# Side-chain swaps in a minibinder against a bacterial CENP-V/GFA protein

The target was a bacterial protein containing a CENP-V/GFA domain, possibly represented here by that domain alone. Its site consisted mostly of strands and loops, mixing nonpolar and aromatic side chains with charged ones.

Target sequence: MLPSIGQARRGDPVSPRNDIGTGGRMLKTYRGSCHCGAIRFEADIDLTRPTYRCNCSVCRRNRFWPAIVMPDAFRLLAGEGELVEYRFNSLRHSHHFCRTCGVRPFGIGNNVPDGERIYGVNLGCLEDATPEELDAAPITYVDGAHDNWQQAPTITRYL

Starting minibinder: MKRKEVIKEVKKILKNDKLSDKEKAKELNKIKKKISEKDDDAMYAYFKLANEYFEKRPDESMEKYRNRLSDAYKLFLMQFLHQ

This is the structural model for those sequences.
Amino acid sequence: MLPSIGQARRGDPVSPRNDIGTGGRMLKTYRGSCHCGAIRFEADIDLTRPTYRCNCSVCRRNRFWPAIVMPDAFRLLAGEGELVEYRFNSLRHSHHFCRTCGVRPFGIGNNVPDGERIYGVNLGCLEDATPEELDAAPITYVDGAHDNWQQAPTITRYL
Amino acid sequence: MKRKEVIKEVKKILKNDKLSDKEKAKELNKIKKKISEKDDDAMYAYFKLANEYFEKRPDESMEKYRNRLSDAYKLFLMQFLHQ
């Protein structure tokens, strides 16, 4: 792991490896929010690792672009009371959005049987991810509309 | 496919050390598609076994787990964020 989080301190005169160009891991803490700012969070994400776009009806409507993170990499900073949860028939799915602006800043997977909670962080809600970081993020497309989670759909341009 | 057969076939896939995690996830998805969506018991058994294989082991460091957290497991997890 590059020392961007290691021994670096404020005012460190040594050029820490937080510049991108050495081929190491690019794990960063990003700040995110819904559109109106009522919901705010932080997430630790390596945007050089796969992100996802799915053709299922929910993701298509939300233009949802998640990176998957585990709980130790996600921190809700404000707006818990602004989150509206809609759970589907199987309890395996949680659809969260801001009560005020309607944006889905992240998804929560609570219903992994006996498993750890997961978060899908919507890259469109990352405030300090640069356009260059977003453009470079690898996208793995998934055919969730046909329950083909290990296969890309044939048409992806509209995702 | 019913609960007992699901358990047998999933364990067979997971025990096959000639398959990579990505290959195991593909074979598991084929099993899932044979389970009736209304058969909660079979579906629960499917997901429980698959998740136990992919999730962090108790004595595994977080660093080792994150390195093992493969595209296959992330794709498996995607279905819990959608539909």

The starting design, our first baseline, met the site mainly through its fourth helix and tail, with further contacts from its second and third helices. All structures and binding effects were computed, and none was measured. Swaps always refer to the binder.

## Trial 1: Positions 76 and 79

F76T with Q79T gave a far poorer predicted binder. Phe76 had only grazed the target's Gln150, while Gln79 lay against Trp149 and made a backbone hydrogen bond to His93. The variant could not be placed reliably. Threonine is short and suits helices poorly, so either swap could have unsettled the fourth helix.

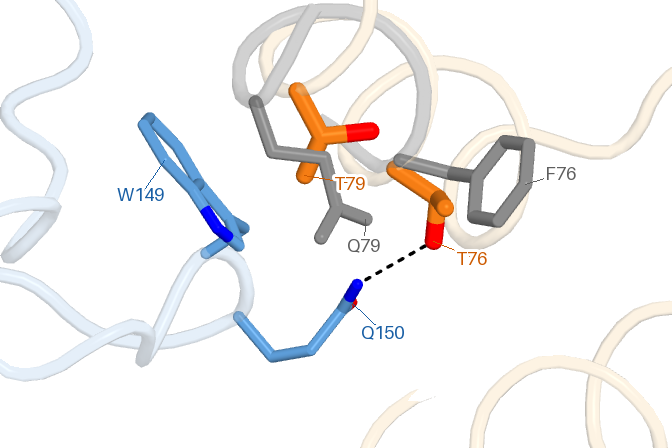
Q79T and F76T near the target's Trp149 and Gln150, with old side chains gray, new ones orange and target residues blue. These views use one predicted model apiece and draw its polar contacts as dashes; only those that persist from model to model count as bonds in the text.

## Trial 2: Positions 32 and 77

With K32R and L77A, the modelled interaction got weaker. Lys32 had formed a salt bridge with the target's Asp147, and Leu77 had rested on Ile68 and Ile118. No dependable pose emerged. Arginine keeps the charge whereas alanine gives up nonpolar bulk, making L77A the likelier, though unproven, cause.

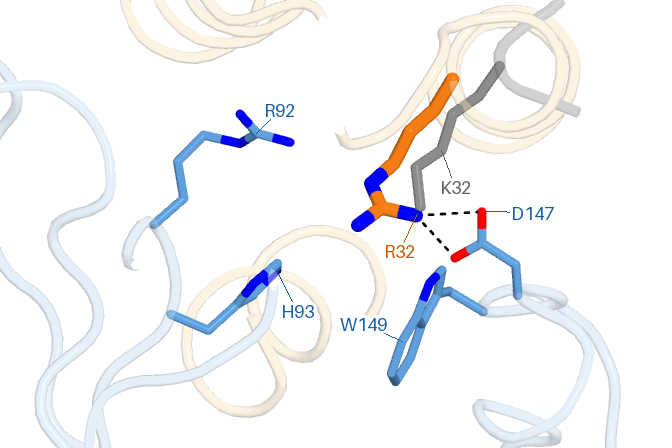
K32R near the target's Arg92, His93, Asp147 and Trp149.

## Trial 3: Positions 32 and 51

K32Y and N51F left predicted binding about the same. Tyr32 traded the salt bridge for packing against the target's Asp147 and Trp149, suggesting that the charge pair was replaceable. Asn51 had brushed Val112 and Pro113, and Phe51 found no lasting partner. The baseline stayed.

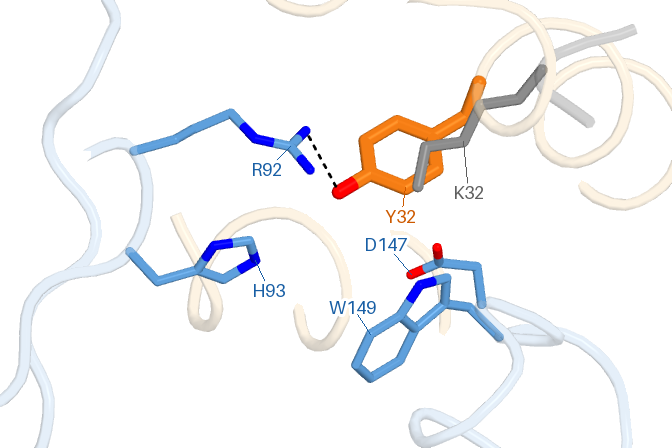
K32Y beside the target's Asp147 and Trp149.

## Trial 4: Positions 37 and 75

E37Q plus L75Q made a better predicted binder, which became the baseline. Leu75 had packed against the target's Tyr52 and Gln150. Gln75 kept those contacts, reached Val142, and added a backbone hydrogen bond to Tyr52 and a hydrogen bond to Trp149's backbone. Nearby, the binder's Asp71 also bonded to Tyr52.

Glutamine can pack along its length while bonding through its amide, which probably suited this partly polar spot. Gln37 merely skimmed the target's Arg92, although its contribution could not be separated.

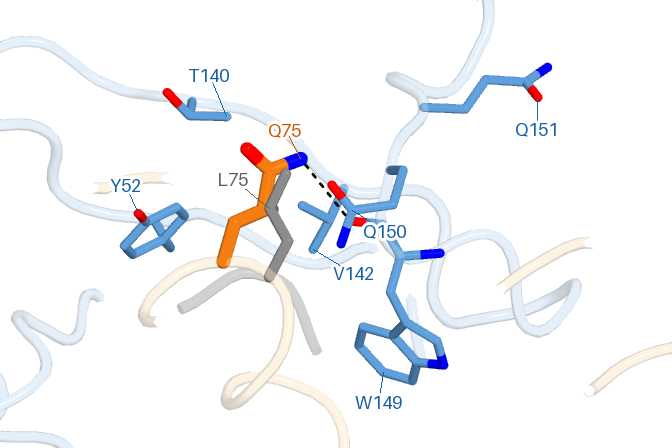
L75Q among the target's Tyr52, Val142, Trp149 and Gln150.

## Trial 5: Positions 29 and 51

The modelled interaction became much weaker with N29Y and N51F. Asn29 had hydrogen-bonded to the backbone of the target's Asp147 and Trp149, while Asn51 hardly made contact. The new pose was uncertain. Since N51F had been tolerated in trial 3, the bulky Tyr29 may have crowded this target loop.

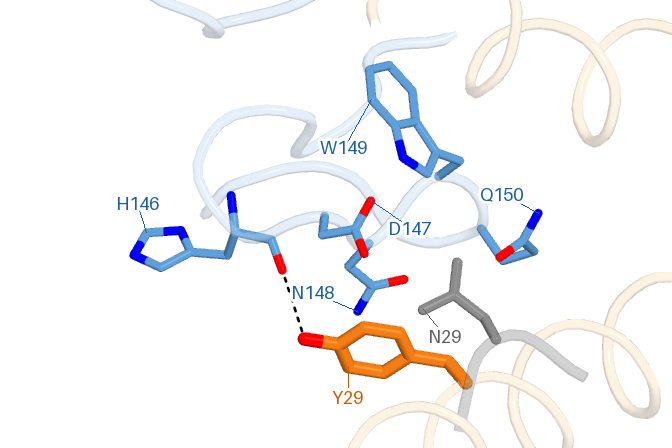
N29Y beside the target loop from His146 to Gln150.

## Trial 6: Positions 32 and 33

K32D and K33Y produced a much poorer predicted binder. The lysines had made a salt bridge to the target's Asp147 and a hydrogen bond to Asn148, respectively, and the variant had no convincing pose. Repulsion between Asp32 and Asp147 was one possibility, and crowding by Tyr33 another.

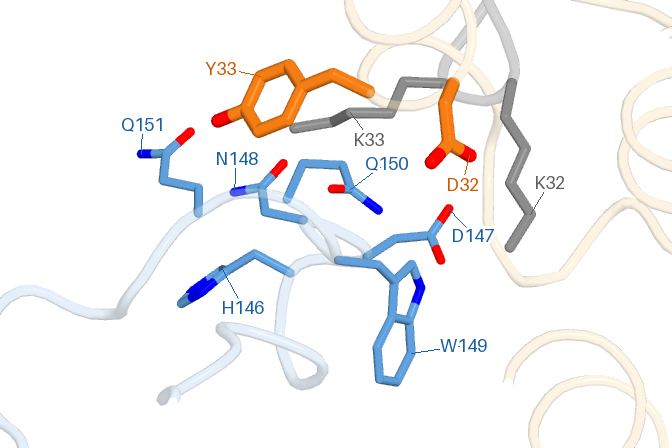
K33Y and K32D, overlaid on the earlier pose, near the target's Asp147 and Asn148.

## Trial 7: Position 71

D71Y alone weakened the modelled interaction sharply. Asp71 had paired with the target's Arg49, touched Pro50 and made a backbone hydrogen bond to Tyr52. With tyrosine there, the binder's placement became unreliable. A small acid apparently fitted beside the arginine in a way that a large neutral ring could not.

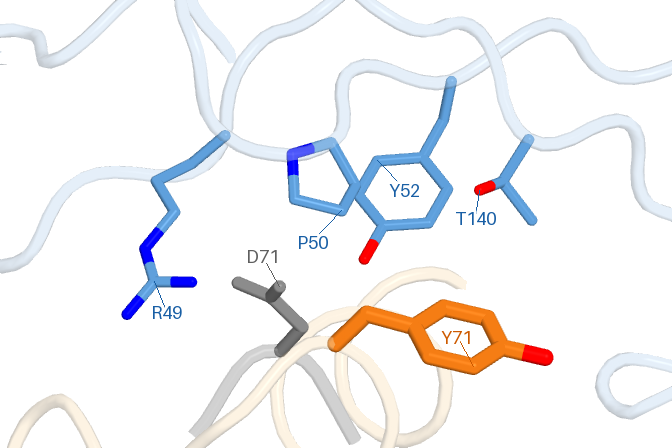
D71Y near the target's Arg49, Pro50 and Tyr52.

## Trial 8: Position 80

F80Y was a poorer predicted binder. Phe80 had rested on the target's Val112, whereas Tyr80 lay against Asn111 and Ile118, and the binder's Leu81 lost contact with Ile68. Accommodating the added hydroxyl may have moved the ring and disturbed its neighbour's packing.

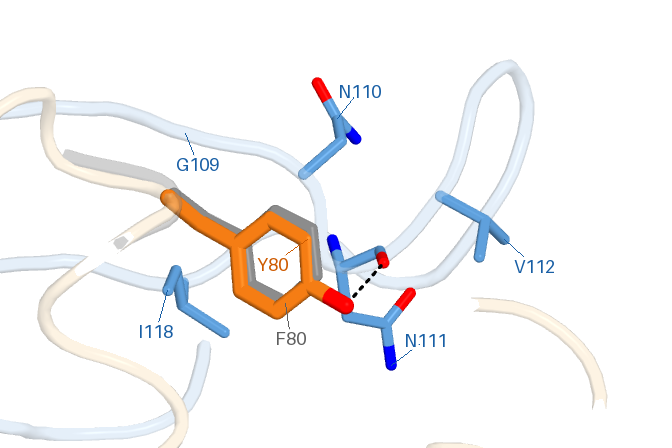
F80Y among the target's Asn111, Val112 and Ile118.

## Trial 9: Positions 62 and 78

After M62I and M78R, the modelled interaction was far weaker. Met62 had scarcely touched the target's Asp72, but Met78 had nestled among Tyr52, Pro66, Ile68 and Trp149. The variant lacked a trustworthy pose. Burying arginine's charge among these largely nonpolar groups was the probable cost, though it was not tested alone.

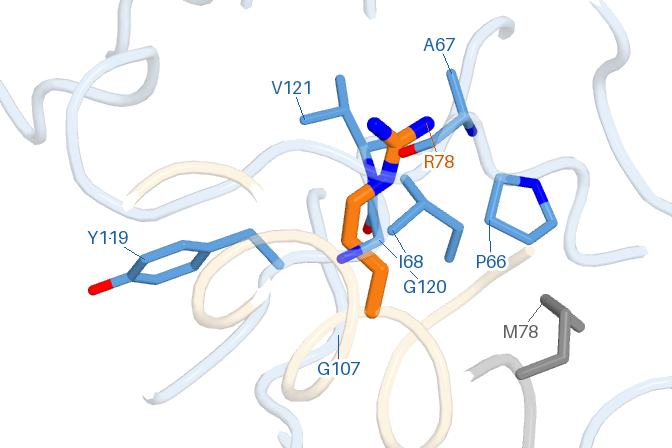
M78R, overlaid on the earlier pose, near the target's Pro66, Ile68 and Gly120.

## Trial 10: Positions 29 and 83

N29D with Q83N gave a far better predicted binder and was carried forward as the baseline. Asp29 gave up Asn29's hydrogen bonds and had no lasting target contact. Asn83 packed on the target's His93, as Gln83 had, and added a backbone hydrogen bond to it.

The binder also shifted. Its Ala25, Lys26 and Lys32 lost packing against the target's Gln150 or Asp147, while its Arg3 and Tyr44 reached the target's Asp114. The gain may have come from this reseating, and neither swap could be credited alone.

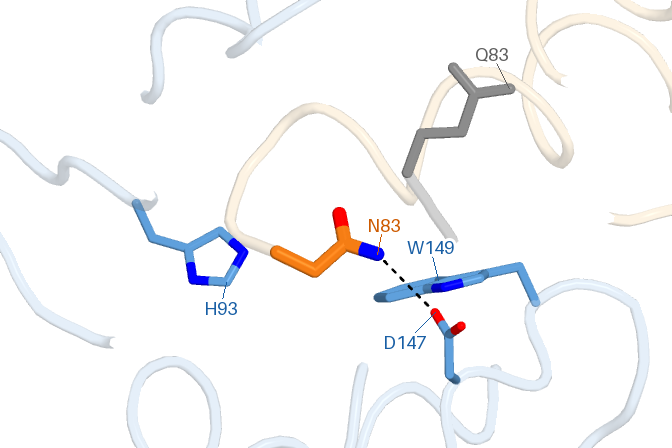
Q83N near the target's His93, Asp147 and Trp149, with the old binder overlaid on the new pose.

## Trial 11: Positions 47 and 55

Combining F47L and E55R yielded a much poorer predicted binder. Neither original residue had a persistent target contact in this baseline, and the variant's pose was unresolved, so contacts offered no explanation. Arg55 might have been repelled by the target's nearby Arg25, or Leu47 might have altered the binder's own packing.

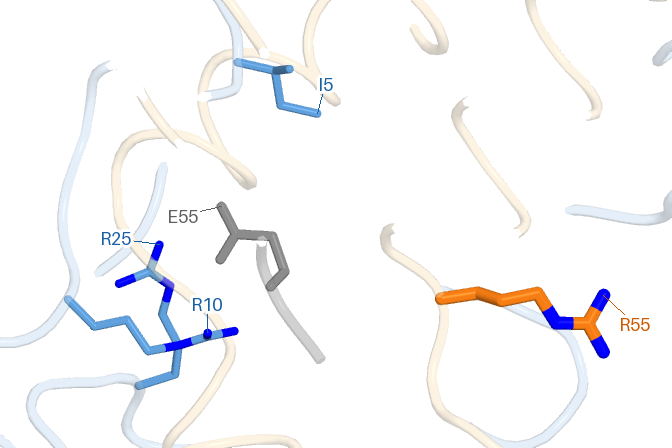
E55R, overlaid on the earlier pose, near the target's Ile5, Arg10 and Arg25.

## Trial 12: Position 68

R68D made the modelled interaction stronger and became the baseline. Neither Arg68 nor Asp68 held a target contact, but the pose moved again. The binder's Lys48 gained a salt bridge to the target's Glu116, Asn67 moved from the target's Ala73 to Arg49, and Tyr73 replaced Leu69 against the target's Met70. The charge reversal presumably acted indirectly, perhaps by easing the fourth helix's approach to Arg49.

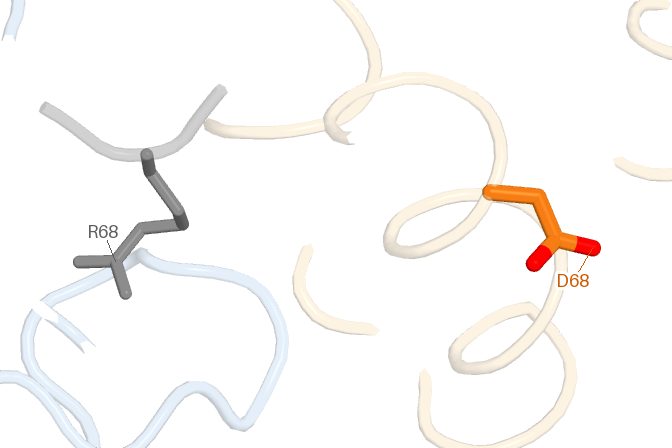
R68D, with the old binder overlaid on the new pose and no target residue close enough to draw.

## Trial 13: Positions 34 and 65

K34Q and Y65F made no appreciable difference to predicted binding, and the baseline stood. Neither position engaged the target before or after, which probably explained why removing a charge and a hydroxyl mattered so little.

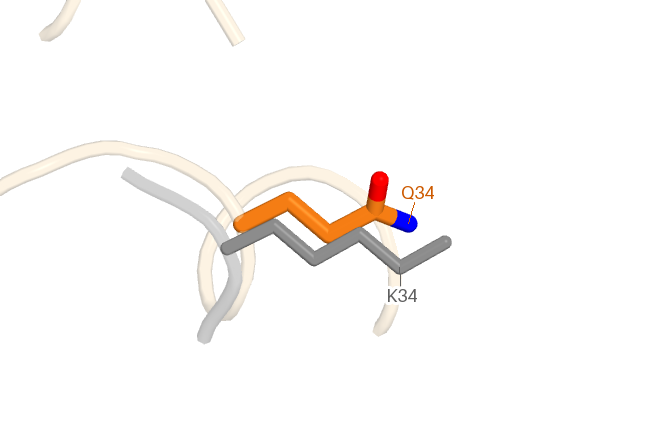
K34Q, with no target residue close enough to draw.

## Trial 14: Position 58

With P58I, the modelled interaction got much weaker. Pro58 had no steady target partner, and the variant could not be positioned with confidence, so contacts did not explain the loss. Proline restricts the backbone and may have shaped the loop leading into the fourth helix.

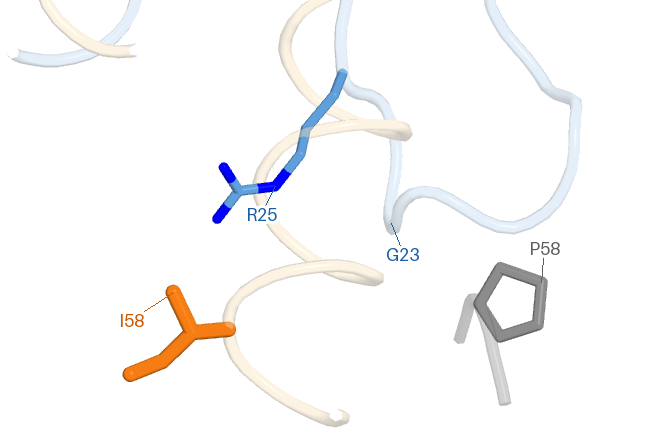
P58I, overlaid on the earlier pose, near the target's Gly23 and Arg25.

## Trial 15: Positions 32 and 37

Predicted binding was essentially unchanged by K32Y and Q37P, and neither was kept. Lys32 no longer held the target's Asp147 in this baseline, and Tyr32 also lacked a partner. Position 37 stayed clear of the target as either residue.

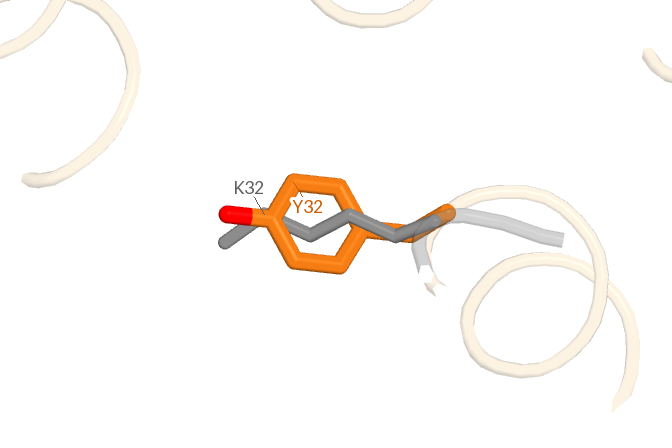
K32Y, with no target residue within drawing range.

## Trial 16: Positions 17 and 37

D17K with Q37P was about as good a predicted binder as the baseline, which was retained. Both loop positions lacked target contacts throughout, and they seemed to tolerate a reversed charge and a stiffer backbone.

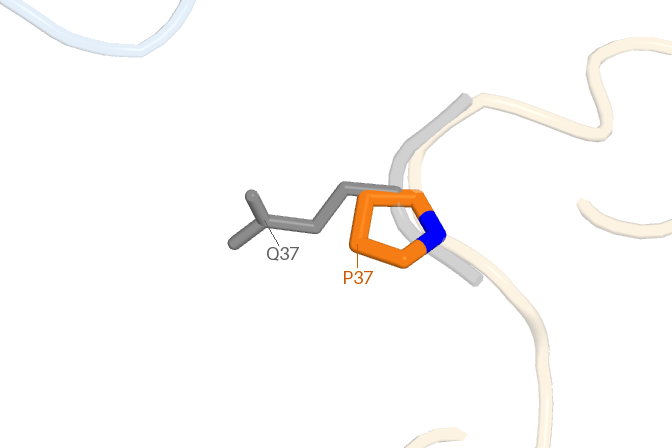
Q37P, with no target residue near enough to show.

## Trial 17: Positions 67 and 73

N67K and Y73R left the modelled interaction roughly level and were not adopted. Like their predecessors, Lys67 packed on the target's Arg49 and Arg73 on Met70, probably through their long aliphatic segments. Meanwhile, the target's Glu116 exchanged its salt bridge with the binder's Lys48 for a hydrogen bond from Tyr44.

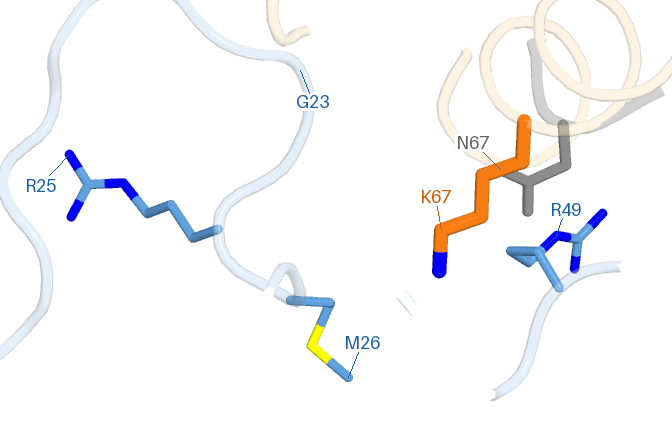
N67K near the target's Arg25, Met26 and Arg49.

## Trial 18: Positions 58 and 81

P58A and L81K resulted in a far poorer predicted binder, with no reliable pose. Leu81 had sat against the target's Ile68, Gly107, Ile108 and Gly120, a nonpolar patch ill suited to lysine's charge. However, replacing the non-contacting Pro58 had been costly by itself in trial 14, so either swap could have been responsible.

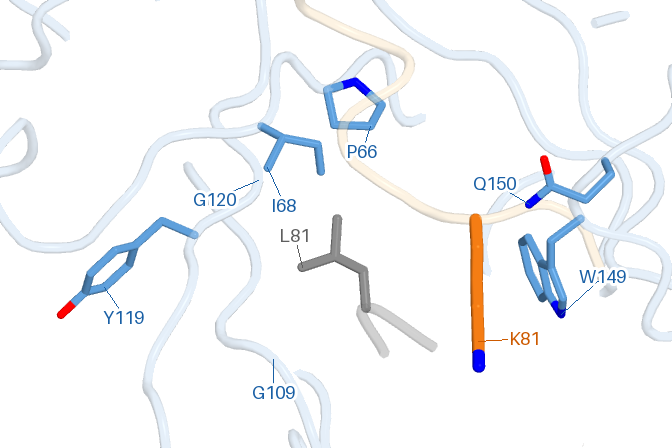
L81K, overlaid on the earlier pose, near the target's Ile68, Gly109 and Gly120.

## The final design

The best design came from trial 12 and carried N29D, E37Q, R68D, L75Q and Q83N. It was a far better predicted binder than the start, with a confidently modelled interface.

Final sequence: MKRKEVIKEVKKILKNDKLSDKEKAKELDKIKKKISQKDDDAMYAYFKLANEYFEKRPDESMEKYRNDLSDAYKQFLMQFLHN

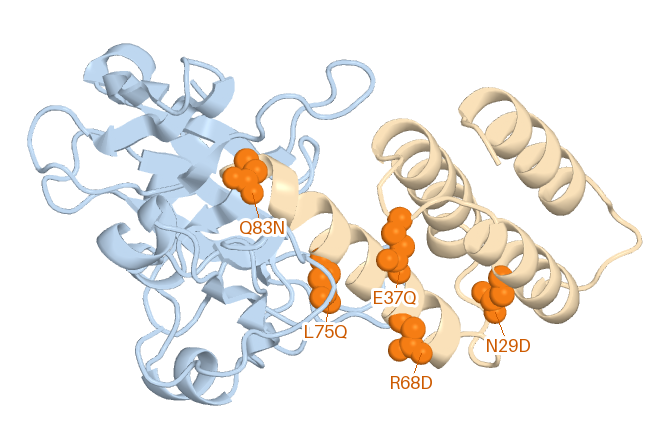
The final complex, with the target pale blue, the binder pale orange and side chains that differ from the start as orange spheres.

## What the predictions favored

The fourth helix and tail carried the interface. The predictions favored nonpolar Leu77, Met78 and Leu81 around the target's Ile68, and phenylalanine over tyrosine at binder position 80, beside the target's Val112. Polar partners bordered this core: the binder's Asp71 for Arg49, Gln75 for Tyr52 and Trp149, and Asn83 for His93. The binder's Gln79 and His82 also packed on Trp149, while its Arg3, Lys38, Lys48 and Glu55 formed outer salt bridges to the target's Asp114, Asp147, Glu116 and Arg25, respectively.

Away from direct contact, the predictions favored proline at binder position 58 and aspartate over arginine at 68. They argued against tyrosine at 71 and, less certainly because the swaps came in pairs, against charges at 78 or 81, alanine at 77, threonine at 76 or 79, and a bulky ring at 29.